# Changes to an antibody Fv against a DUF1653 domain-containing protein

The target was a DUF1653 domain-containing protein from the TACK group.

Target sequence: MTEDKFKNEKIKLTPETGFNLVGMDYFAEPGNQLYLVEHFEMYQDALNAKKDRKNPDEYFVLYKGTGEEFFCR

Starting Fv, numbered sequentially along each chain: VH: QVQLQQPGAELVKPGASVKLSCKASGYSFTFSLMHWVKQRPGRGLEWIGRIPTIFDAAKYNEKFKSKATLTVDKPSSTAYMQLSSLTSEDSAVYYCARIDLSTYPLYLYWGQGTTLTVSS VL: QAVVTQESALTTSPGETVTLTCRSSTGAVGTSYYVNWVQEKPDHLFTGLIGGTSSRMPGVPARFSGSLIGDKAALTITGAQTEDEAIYFCALSNNDGMVFGGGTKLTVL

Co-folded model of the target and the binder:
Amino acid sequence: MTEDKFKNEKIKLTPETGFNLVGMDYFAEPGNQLYLVEHFEMYQDALNAKKDRKNPDEYFVLYKGTGEEFFCR
Amino acid sequence: QVQLQQPGAELVKPGASVKLSCKASGYSFTFSLMHWVKQRPGRGLEWIGRIPTIFDAAKYNEKFKSKATLTVDKPSSTAYMQLSSLTSEDSAVYYCARIDLSTYPLYLYWGQGTTLTVSS
Amino acid sequence: QAVVTQESALTTSPGETVTLTCRSSTGAVGTSYYVNWVQEKPDHLFTGLIGGTSSRMPGVPARFSGSLIGDKAALTITGAQTEDEAIYFCALSNNDGMVFGGGTKLTVL
């Protein structure tokens, strides 16, 4: 059930074009745990923005075709 | 009901490494946040770090970054903490504590602790 | 890193109401942290009591309640029992990590 809510958040935050840098809030309610940080036209810019974060492993780059995993890295 | 199983005791020699285990029961393990906590007499509780079960994103208290390594094995529903280069300062009771990220409010479920003794 | 302060010790009697508090050096607890309360009994038996500041965990006696009092978190035991003699910790969490209070030793005489 909650995995379905998380999948729906991921779908909602996956852009039609380009790349979204997305963060994770472990303490938010199920269904509200992912949040948009920034949209990028270029993958490398999104990846660089992720790497510049204090804790990069809590941020993910989403794009169309990311797959069915809970997170894309 | 969430249950976390830890070995009761471990006896190791200085300079060695040890890998402490924390086995969760049930399918709820797949969306968890696992904390590790150190307790010594008179020293209170120290948060060592945490690891979510859905991806490899361990976060550590700065004090423990060079001491502890957190991992998860999903097939066995087991979280692990490896402690390296053991000294007498590492002798303590170590707890795993779990948050089920699929529920709200977030409750903290505790293992019974492993008493680690580092002695020559 | 936040310093989390609790009363070091409190004494009460069976049937009385007692309130334990938890303060953070970084500001109001309710706005900055996810709050859990935890009970420690001999021998190193930890049991969660409260999550989300005020939500009692399944199986926890109704005499335990959590709340906010100003910028502090509070654990209230209404009608204390002799078996409530224990050490009580607050645990304050956010994405940056978790910090424990020093614990309150509750004596029930």
């Amino acid at each position: 059930m909650t995995e379905d809510k998380f999948k729906n958040e991921k779908i909602k935050l996956t852009p039609e074009t380009g790349f979204n840098l997305v963060g994770m809030d472990y303490f938010a309610e199920p269904g509200n745990q992912l949040y948009l940080v920034e949209h990028f036209e270029m993958y490398q810019d999104a990846l660089n923005a992720k790497k510049d974060r204090k804790n990069p492993d809590e941020y993910f780059v989403l794009y169309k075709g990311t797959g069915e995993e809970f997170f894309c890295r | 009901q969430v249950q976390l199983q830890q070995p009761g005791a471990e006896l190791v020699k200085p300079g060695a490494s040890v890998k402490l285990s924390c086995k969760a029961s049930g399918y709820s393990f797949t969306f968890s946040l696992m904390h590790w906590v150190k307790q010594r007499p008179g020293r209170g509780l120290e948060w060592i770090g945490r690891i979510p079960t859905i991806f490899d994103a361990a976060k550590y208290n700065e004090k423990f970054k060079s001491k502890a390594t957190l991992t998860v094995d999903k097939p066995s529903s087991t979280a692990y903490m490896q402690l390296s280069s053991l000294t007498s300062e590492d002798s303590a009771v170590y707890y795993c504590a779990r948050i089920d990220l699929s529920t709200y409010p977030l409750y903290l479920y505790w293992g019974q602790g492993t008493t680690l003794t580092v002695s020559s | 890193q936040a310093v989390v302060t609790q009363e070091s010790a409190l004494t009460t009697s069976p049937g009385e109401t007692v309130t334990l508090t938890c303060r953070s050096s970084t500001g109001a607890v309710g706005t900055s942290y996810y709050v859990n309360w935890v009970q420690e009994k001999p021998d190193h038996l930890f049991t969660g009591l409260i999550g989300g500041t005020s939500s009692r965990m399944p199986g926890v006696p109704a005499r335990f309640s959590g709340s906010l009092i100003g910028d502090k978190a509070a654990l209230t035991i209404t009608g204390a029992q002799t078996e409530d003699e224990a050490i009580y910790f607050c645990a304050l969490s956010n994405n940056d990590g978790m910090v424990f209070g020093g614990g309150t030793k509750l004596t029930v005489l």

All structures and outcomes were computed, and none was confirmed by experiment.

## Round 1: heavy-chain I to V at position 99 and L to Q at 101; light-chain N to A at 94

Heavy-chain L101 lay against target Y26 and formed a backbone hydrogen bond to target Q33, while the other two residues only grazed target F27. The variant was predicted to bind more weakly than the starting Fv, which remained the working design. It could not be placed reliably, but polar glutamine may have covered the Y26 ring less well.

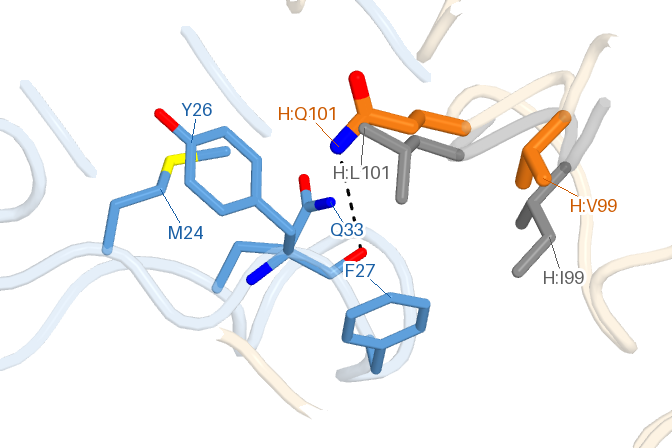
Heavy-chain L to Q at 101 and I to V at 99, with old side chains gray, new ones orange, and target M24, Y26, F27 and Q33 blue. In every panel, a dashed line is a polar contact in that particular model; the discussion ignores those that don't recur across predictions.

## Round 2: heavy-chain L to R at position 33, I to L at 54 and Y to S at 104

Heavy-chain L33 touched target Y26, heavy-chain Y104 covered target A28, E29 and P30, and heavy-chain I54 had no steady partner. Predicted affinity sank far below that of the working design. The binding geometry was uncertain; burying a charge or losing a broad ring may have contributed.

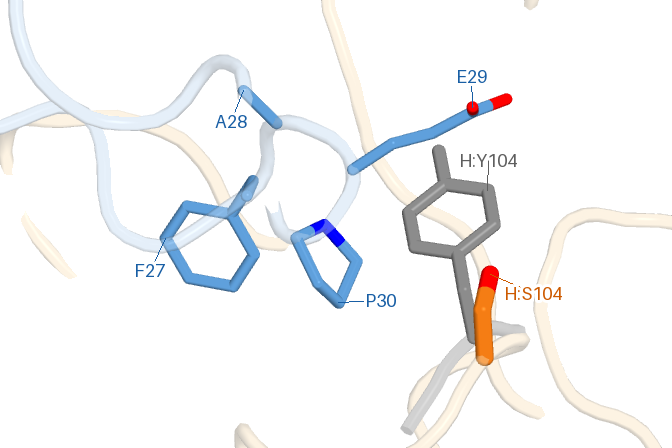
Heavy-chain Y to S at 104, overlaid on the earlier pose, near target A28, E29 and P30.

## Round 3: heavy-chain F to L at position 55; light-chain N to F at 95

Heavy-chain F55 contacted target Y26 and F60, and light-chain N95 hydrogen-bonded to the target backbone at M24 and Y26. In silico, the changes lowered affinity. No dependable structure emerged, although a phenylalanine side chain cannot supply asparagine's hydrogen bonds.

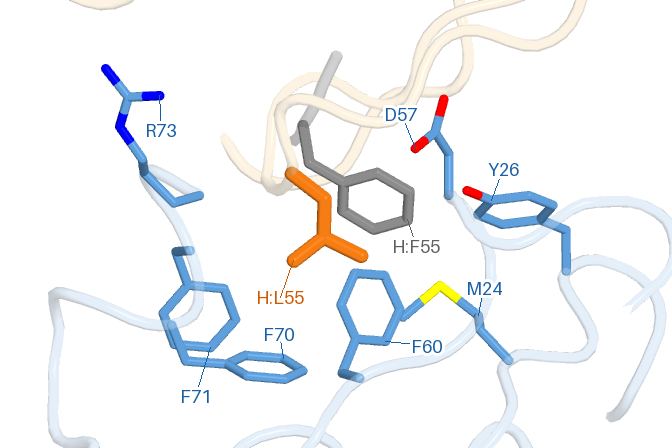
Heavy-chain F to L at 55, near target Y26 and F60.

## Round 4: heavy-chain I to Y at position 54; light-chain N to F at 95

Heavy-chain I54 lacked a stable contact, whereas light-chain N95 held the target backbone. With these changes, computed affinity decreased sharply. The complex was unresolved, but losing the asparagine amide was again a plausible cause.

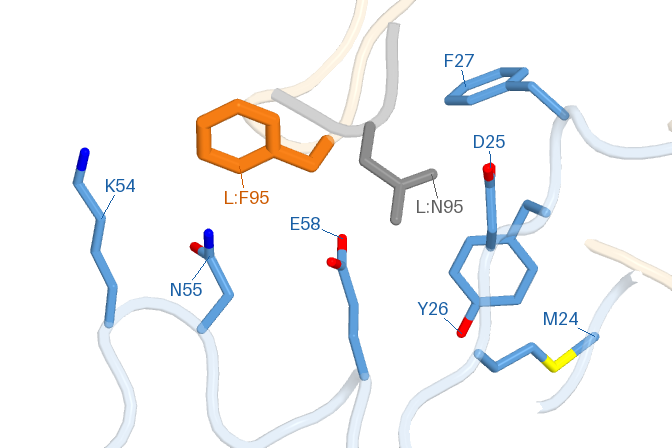
Light-chain N to F at 95, near target M24, D25 and Y26.

## Round 5: heavy-chain L to I at position 33 and P to Y at 52

Both original residues rested against target Y26. The substitutions greatly reduced predicted affinity. The new contacts were uncertain, though altered branching and a bulky ring might have crowded Y26.

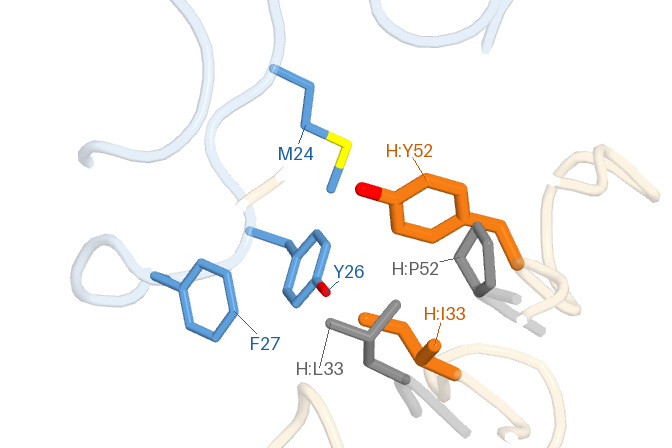
Heavy-chain P to Y at 52 and L to I at 33, near target Y26.

## Round 6: heavy-chain P to N at position 52, S to E at 102 and Y to G at 104

Heavy-chain P52 touched target Y26, heavy-chain S102 made a backbone hydrogen bond to target T2, and heavy-chain Y104 spanned target A28 to P30. Modelled binding was weaker than for the working design. No reliable arrangement was found; glycine may have left that target loop uncovered.

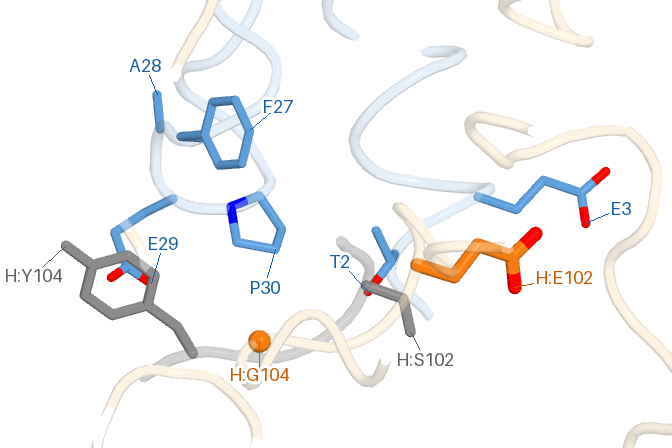
Heavy-chain Y to G at 104 and S to E at 102, near target T2 and E29.

## Round 7: heavy-chain L to M at position 33, F to Y at 55 and Y to K at 104

Heavy-chain L33 and F55 flanked target Y26, the latter also reaching target F60, while heavy-chain Y104 covered target A28 to P30. Expected affinity fell below that of the working design. Without a trustworthy structure, the cause remained open.

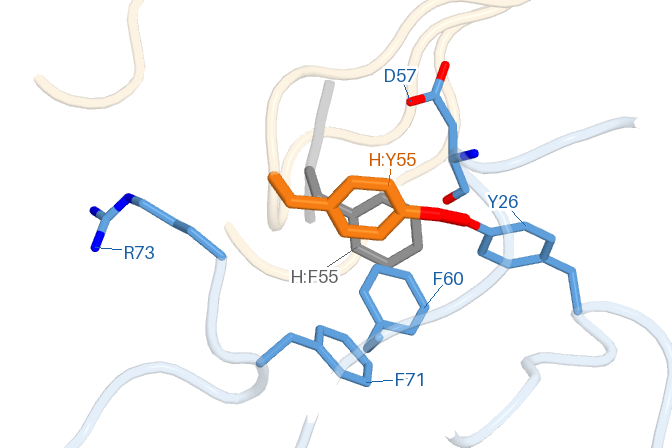
Heavy-chain F to Y at 55, near target Y26 and F60.

## Round 8: heavy-chain L to F at position 101; light-chain Y to H at 34

Heavy-chain L101 contacted target Y26 and Q33, and light-chain Y34 leaned on target F27. In silico, the pair raised affinity, and both changes were carried forward.

Heavy-chain F101 kept leucine's contacts and reached target M24. Light-chain H34 stayed against target F27 and hydrogen-bonded to its backbone, while heavy-chain L33 and I99 also closed on F27. Fuller enclosure of this loop probably helped, though neither change was tested alone.

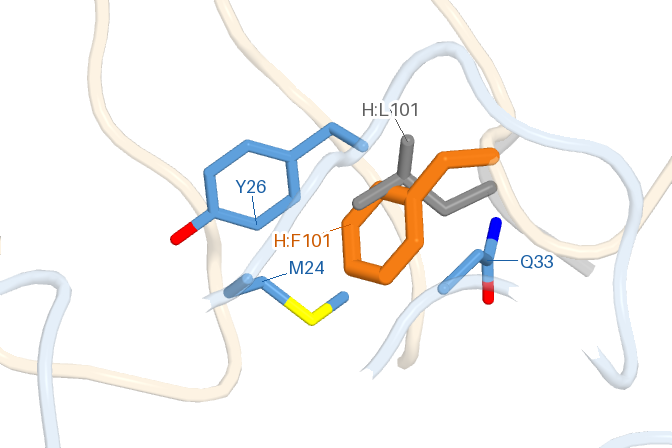
Heavy-chain L to F at 101, near target M24, Y26 and Q33.

## Round 9: heavy-chain P to A at position 52, F to L at 55 and L to K at 106

Heavy-chain P52 touched target Y26, heavy-chain L106 touched target F27, and heavy-chain F55 now met target F6, M24, Y26, F60 and F70. As a result of the changes, predicted affinity increased, and all three entered the working design.

Heavy-chain A52 retained target Y26, while heavy-chain L55 settled against target E58 and F60. Heavy-chain K106 kept target F27 and hydrogen-bonded to the target backbone at Y26 and A28. Lysine's nonpolar stem and carbonyl-seeking tip may have outweighed lost contacts, including the bond from heavy-chain S102 to target T2.

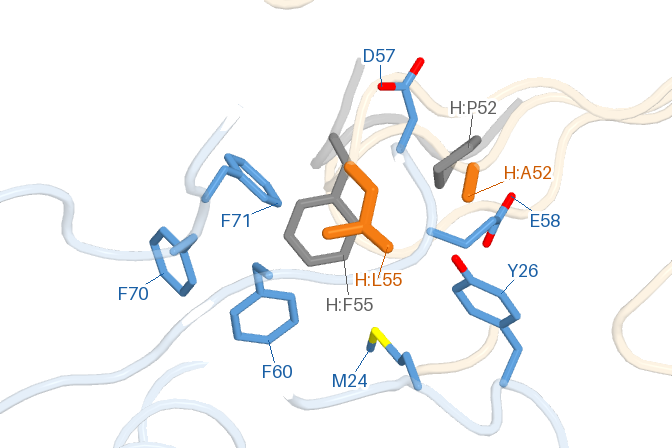
Heavy-chain F to L at 55 and P to A at 52, near target Y26, E58 and F60.

## Round 10: heavy-chain L to S at position 33 and L to I at 55

Heavy-chain L33 supported target Y26 and F27, and heavy-chain L55 met target E58 and F60. The substitutions strongly reduced computed affinity. Heavy-chain I55 contacted target D57, F60 and F71, but heavy-chain S33 had no steady partner and heavy-chain A52 lost target Y26. Small, polar serine probably left a gap beside the rings.

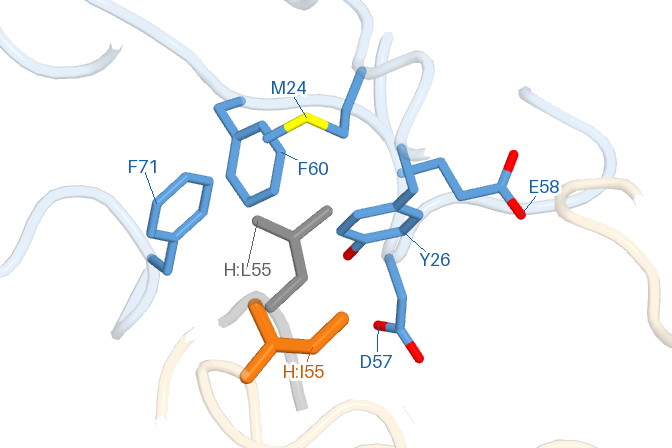
Heavy-chain L to I at 55, near target D57, F60 and F71.

## Round 11: heavy-chain I to E at position 54; light-chain N to W at 95

Heavy-chain I54 now touched target F6 and M24, and light-chain N95 hydrogen-bonded to target D25 and the Y26 backbone. The variant was predicted to bind far more weakly than the working design. Its placement was uncertain, but charge on a nonpolar patch and bulk at a hydrogen-bonding site were plausible penalties.

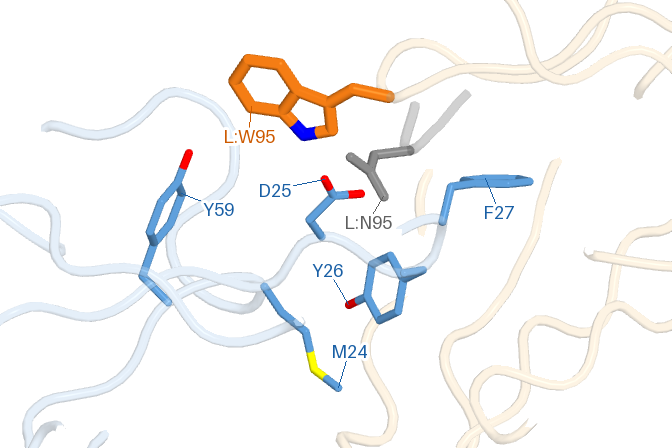
Light-chain N to W at 95, overlaid on the earlier pose, near target D25 and Y26.

## Round 12: heavy-chain R to Y at position 50 and K to R at 59; light-chain N to Y at 95

Heavy-chain R50 formed a salt bridge with target E58, heavy-chain K59 touched target N55 and E58, and light-chain N95 bonded to target D25 and Y26. Modelled affinity dropped far below that of the working design.

Heavy-chain R59 took over the salt bridge, both tyrosines met target Y26 and F27, and light-chain Y95 hydrogen-bonded to target E58. These contacts apparently did not make up for the original polar pairings.

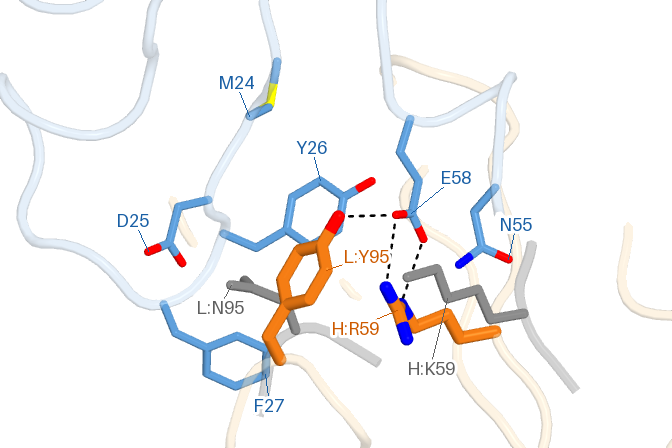
Light-chain N to Y at 95 and heavy-chain K to R at 59, near target Y26 and E58.

## Round 13: heavy-chain S to R at position 102 and Y to F at 104

Heavy-chain S102 adjoined target T2, and heavy-chain Y104 covered target A28 and E29. In silico, the changes lowered affinity substantially. Both replacements kept those partners, although heavy-chain F31 lost target T2 and light-chain N95 exchanged its bond to target D25 for one to the M24 backbone. The contacts did not explain so large a loss.

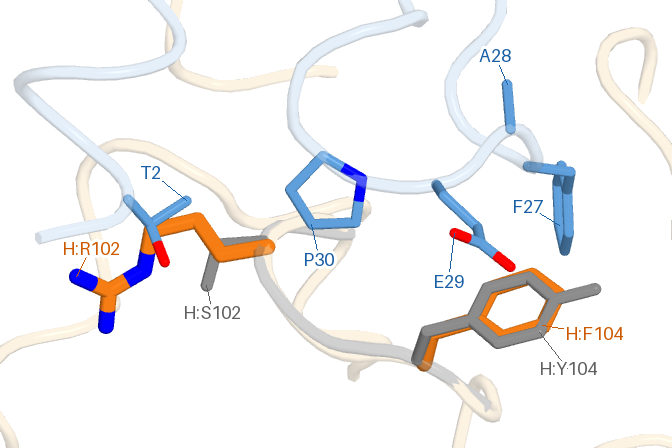
Heavy-chain Y to F at 104 and S to R at 102, near target T2, A28 and E29.

## Round 14: heavy-chain L to I at position 55 and Y to L at 104

Heavy-chain L55 lay on target E58 and F60, and heavy-chain Y104 on target A28 and E29. With the changes, expected affinity decreased. Isoleucine traded target F60 for F71, and leucine traded target A28 for P30. Heavy-chain K106 also lost its bond to target A28, suggesting a looser hold on that loop.

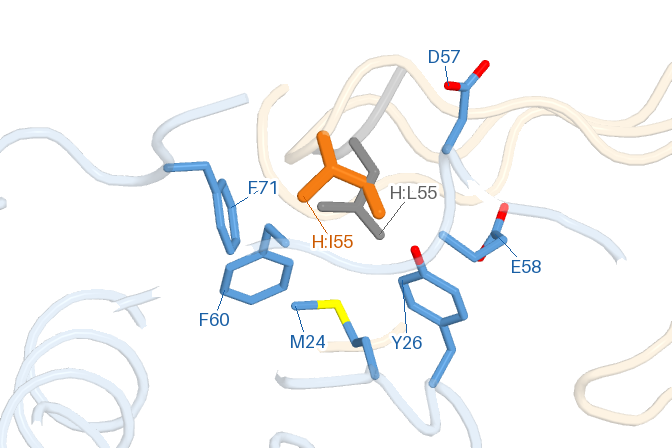
Heavy-chain L to I at 55, near target E58, F60 and F71.

## Round 15: heavy-chain R to N at position 50, L to V at 55 and S to K at 102

Heavy-chain R50 paired with target E58, heavy-chain L55 touched target E58 and F60, and heavy-chain S102 met target T2. The substitutions greatly reduced predicted affinity. Asparagine made no lasting contact, valine kept only target F60, and the new lysine reached target T2 and F6. Heavy-chain K59 bridged to target E58 instead, so thinner packing may have mattered alongside the lost arginine.

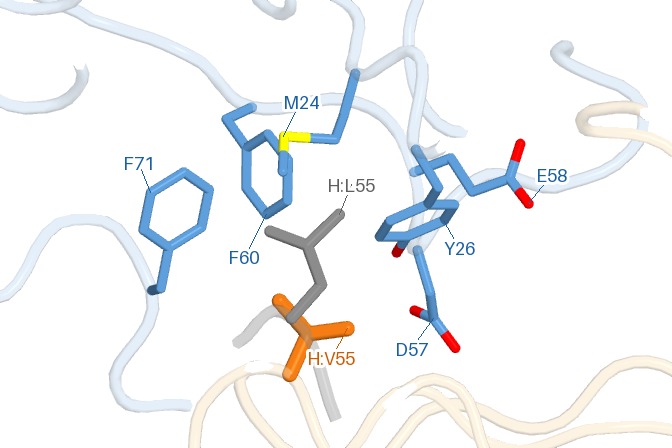
Heavy-chain L to V at 55, near target E58 and F60.

## Round 16: heavy-chain L to Y at position 55, K to N at 59 and S to L at 102

Heavy-chain L55 and K59 shared target E58 and touched target F60 and N55, respectively, while heavy-chain S102 met target T2. Computed binding was much weaker than for the working design. Tyrosine gained target F71 and leucine gained target F6, but neither heavy-chain Y55 nor N59 retained target E58. That loss may have contributed, as may the separation of heavy-chain I54 from target F6 and M24.

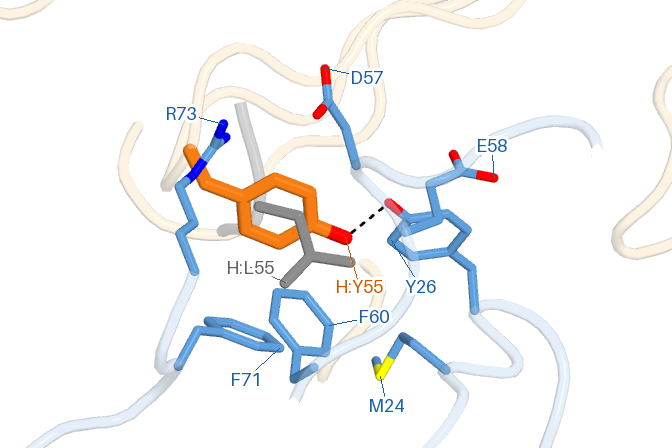
Heavy-chain L to Y at 55, near target E58, F60 and F71.

## Round 17: heavy-chain A to K at position 58 and F to L at 101

Heavy-chain A58 only brushed target E58, and heavy-chain F101 contacted target M24, Y26 and Q33. Predicted affinity rose above that of the working design, and both changes were kept.

Heavy-chain K58 remained peripheral, and the restored leucine gave up target M24. Heavy-chain L55 gained target Y26, and light-chain N95 shifted from target D25 to the M24 backbone. The contacts offered no clear explanation, although lysine might have attracted acidic target D57 and E58 from a distance.

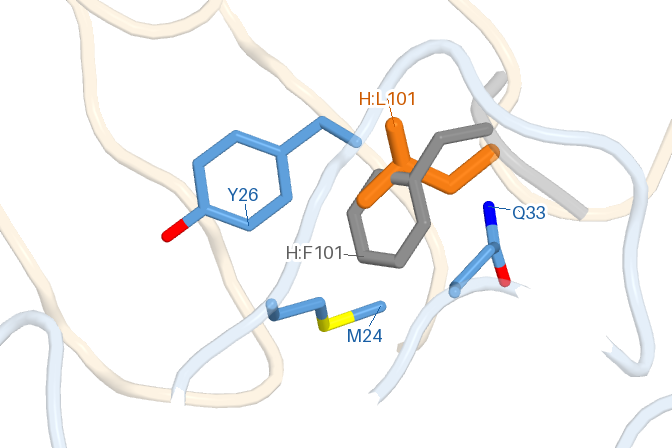
Heavy-chain F to L at 101, near target M24, Y26 and Q33.

## The resulting design and the target's preferences

The round 17 variant was the best overall, with a confidently modelled interface and far stronger predicted binding than the start. It carried heavy-chain A52, L55, K58 and K106 and light-chain H34.

Final sequence: VH: QVQLQQPGAELVKPGASVKLSCKASGYSFTFSLMHWVKQRPGRGLEWIGRIATILDAKKYNEKFKSKATLTVDKPSSTAYMQLSSLTSEDSAVYYCARIDLSTYPKYLYWGQGTTLTVSS VL: QAVVTQESALTTSPGETVTLTCRSSTGAVGTSYHVNWVQEKPDHLFTGLIGGTSSRMPGVPARFSGSLIGDKAALTITGAQTEDEAIYFCALSNNDGMVFGGGTKLTVL

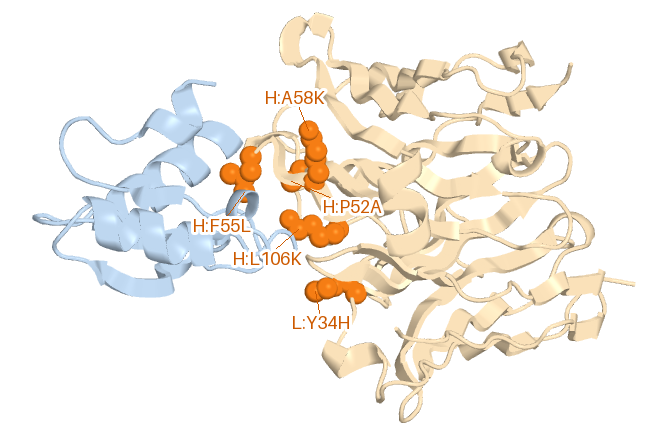
The final complex, with the target pale blue, the binder pale orange and side chains differing from the start as orange spheres.

The predictions favored nonpolar packing around target Y26 and F27, supplied by heavy-chain L33, A52, I99 and L101 and the ring of light-chain H34. They also favored hydrogen bonds to that loop's backbone from heavy-chain K106 and light-chain N95. Nearby, the preferred design set hydrophobic heavy-chain F31, I54 and L55 against target F6, M24 and F60, basic heavy-chain R50 and K59 beside target E58, and heavy-chain Y104 over target A28 and E29.

The predictions argued against aromatics at light-chain 95, larger residues at heavy-chain 102, isoleucine, valine or tyrosine at heavy-chain 55, and replacing heavy-chain L33, R50 or Y104. Because every round combined changes, these preferences for individual positions remained inferences.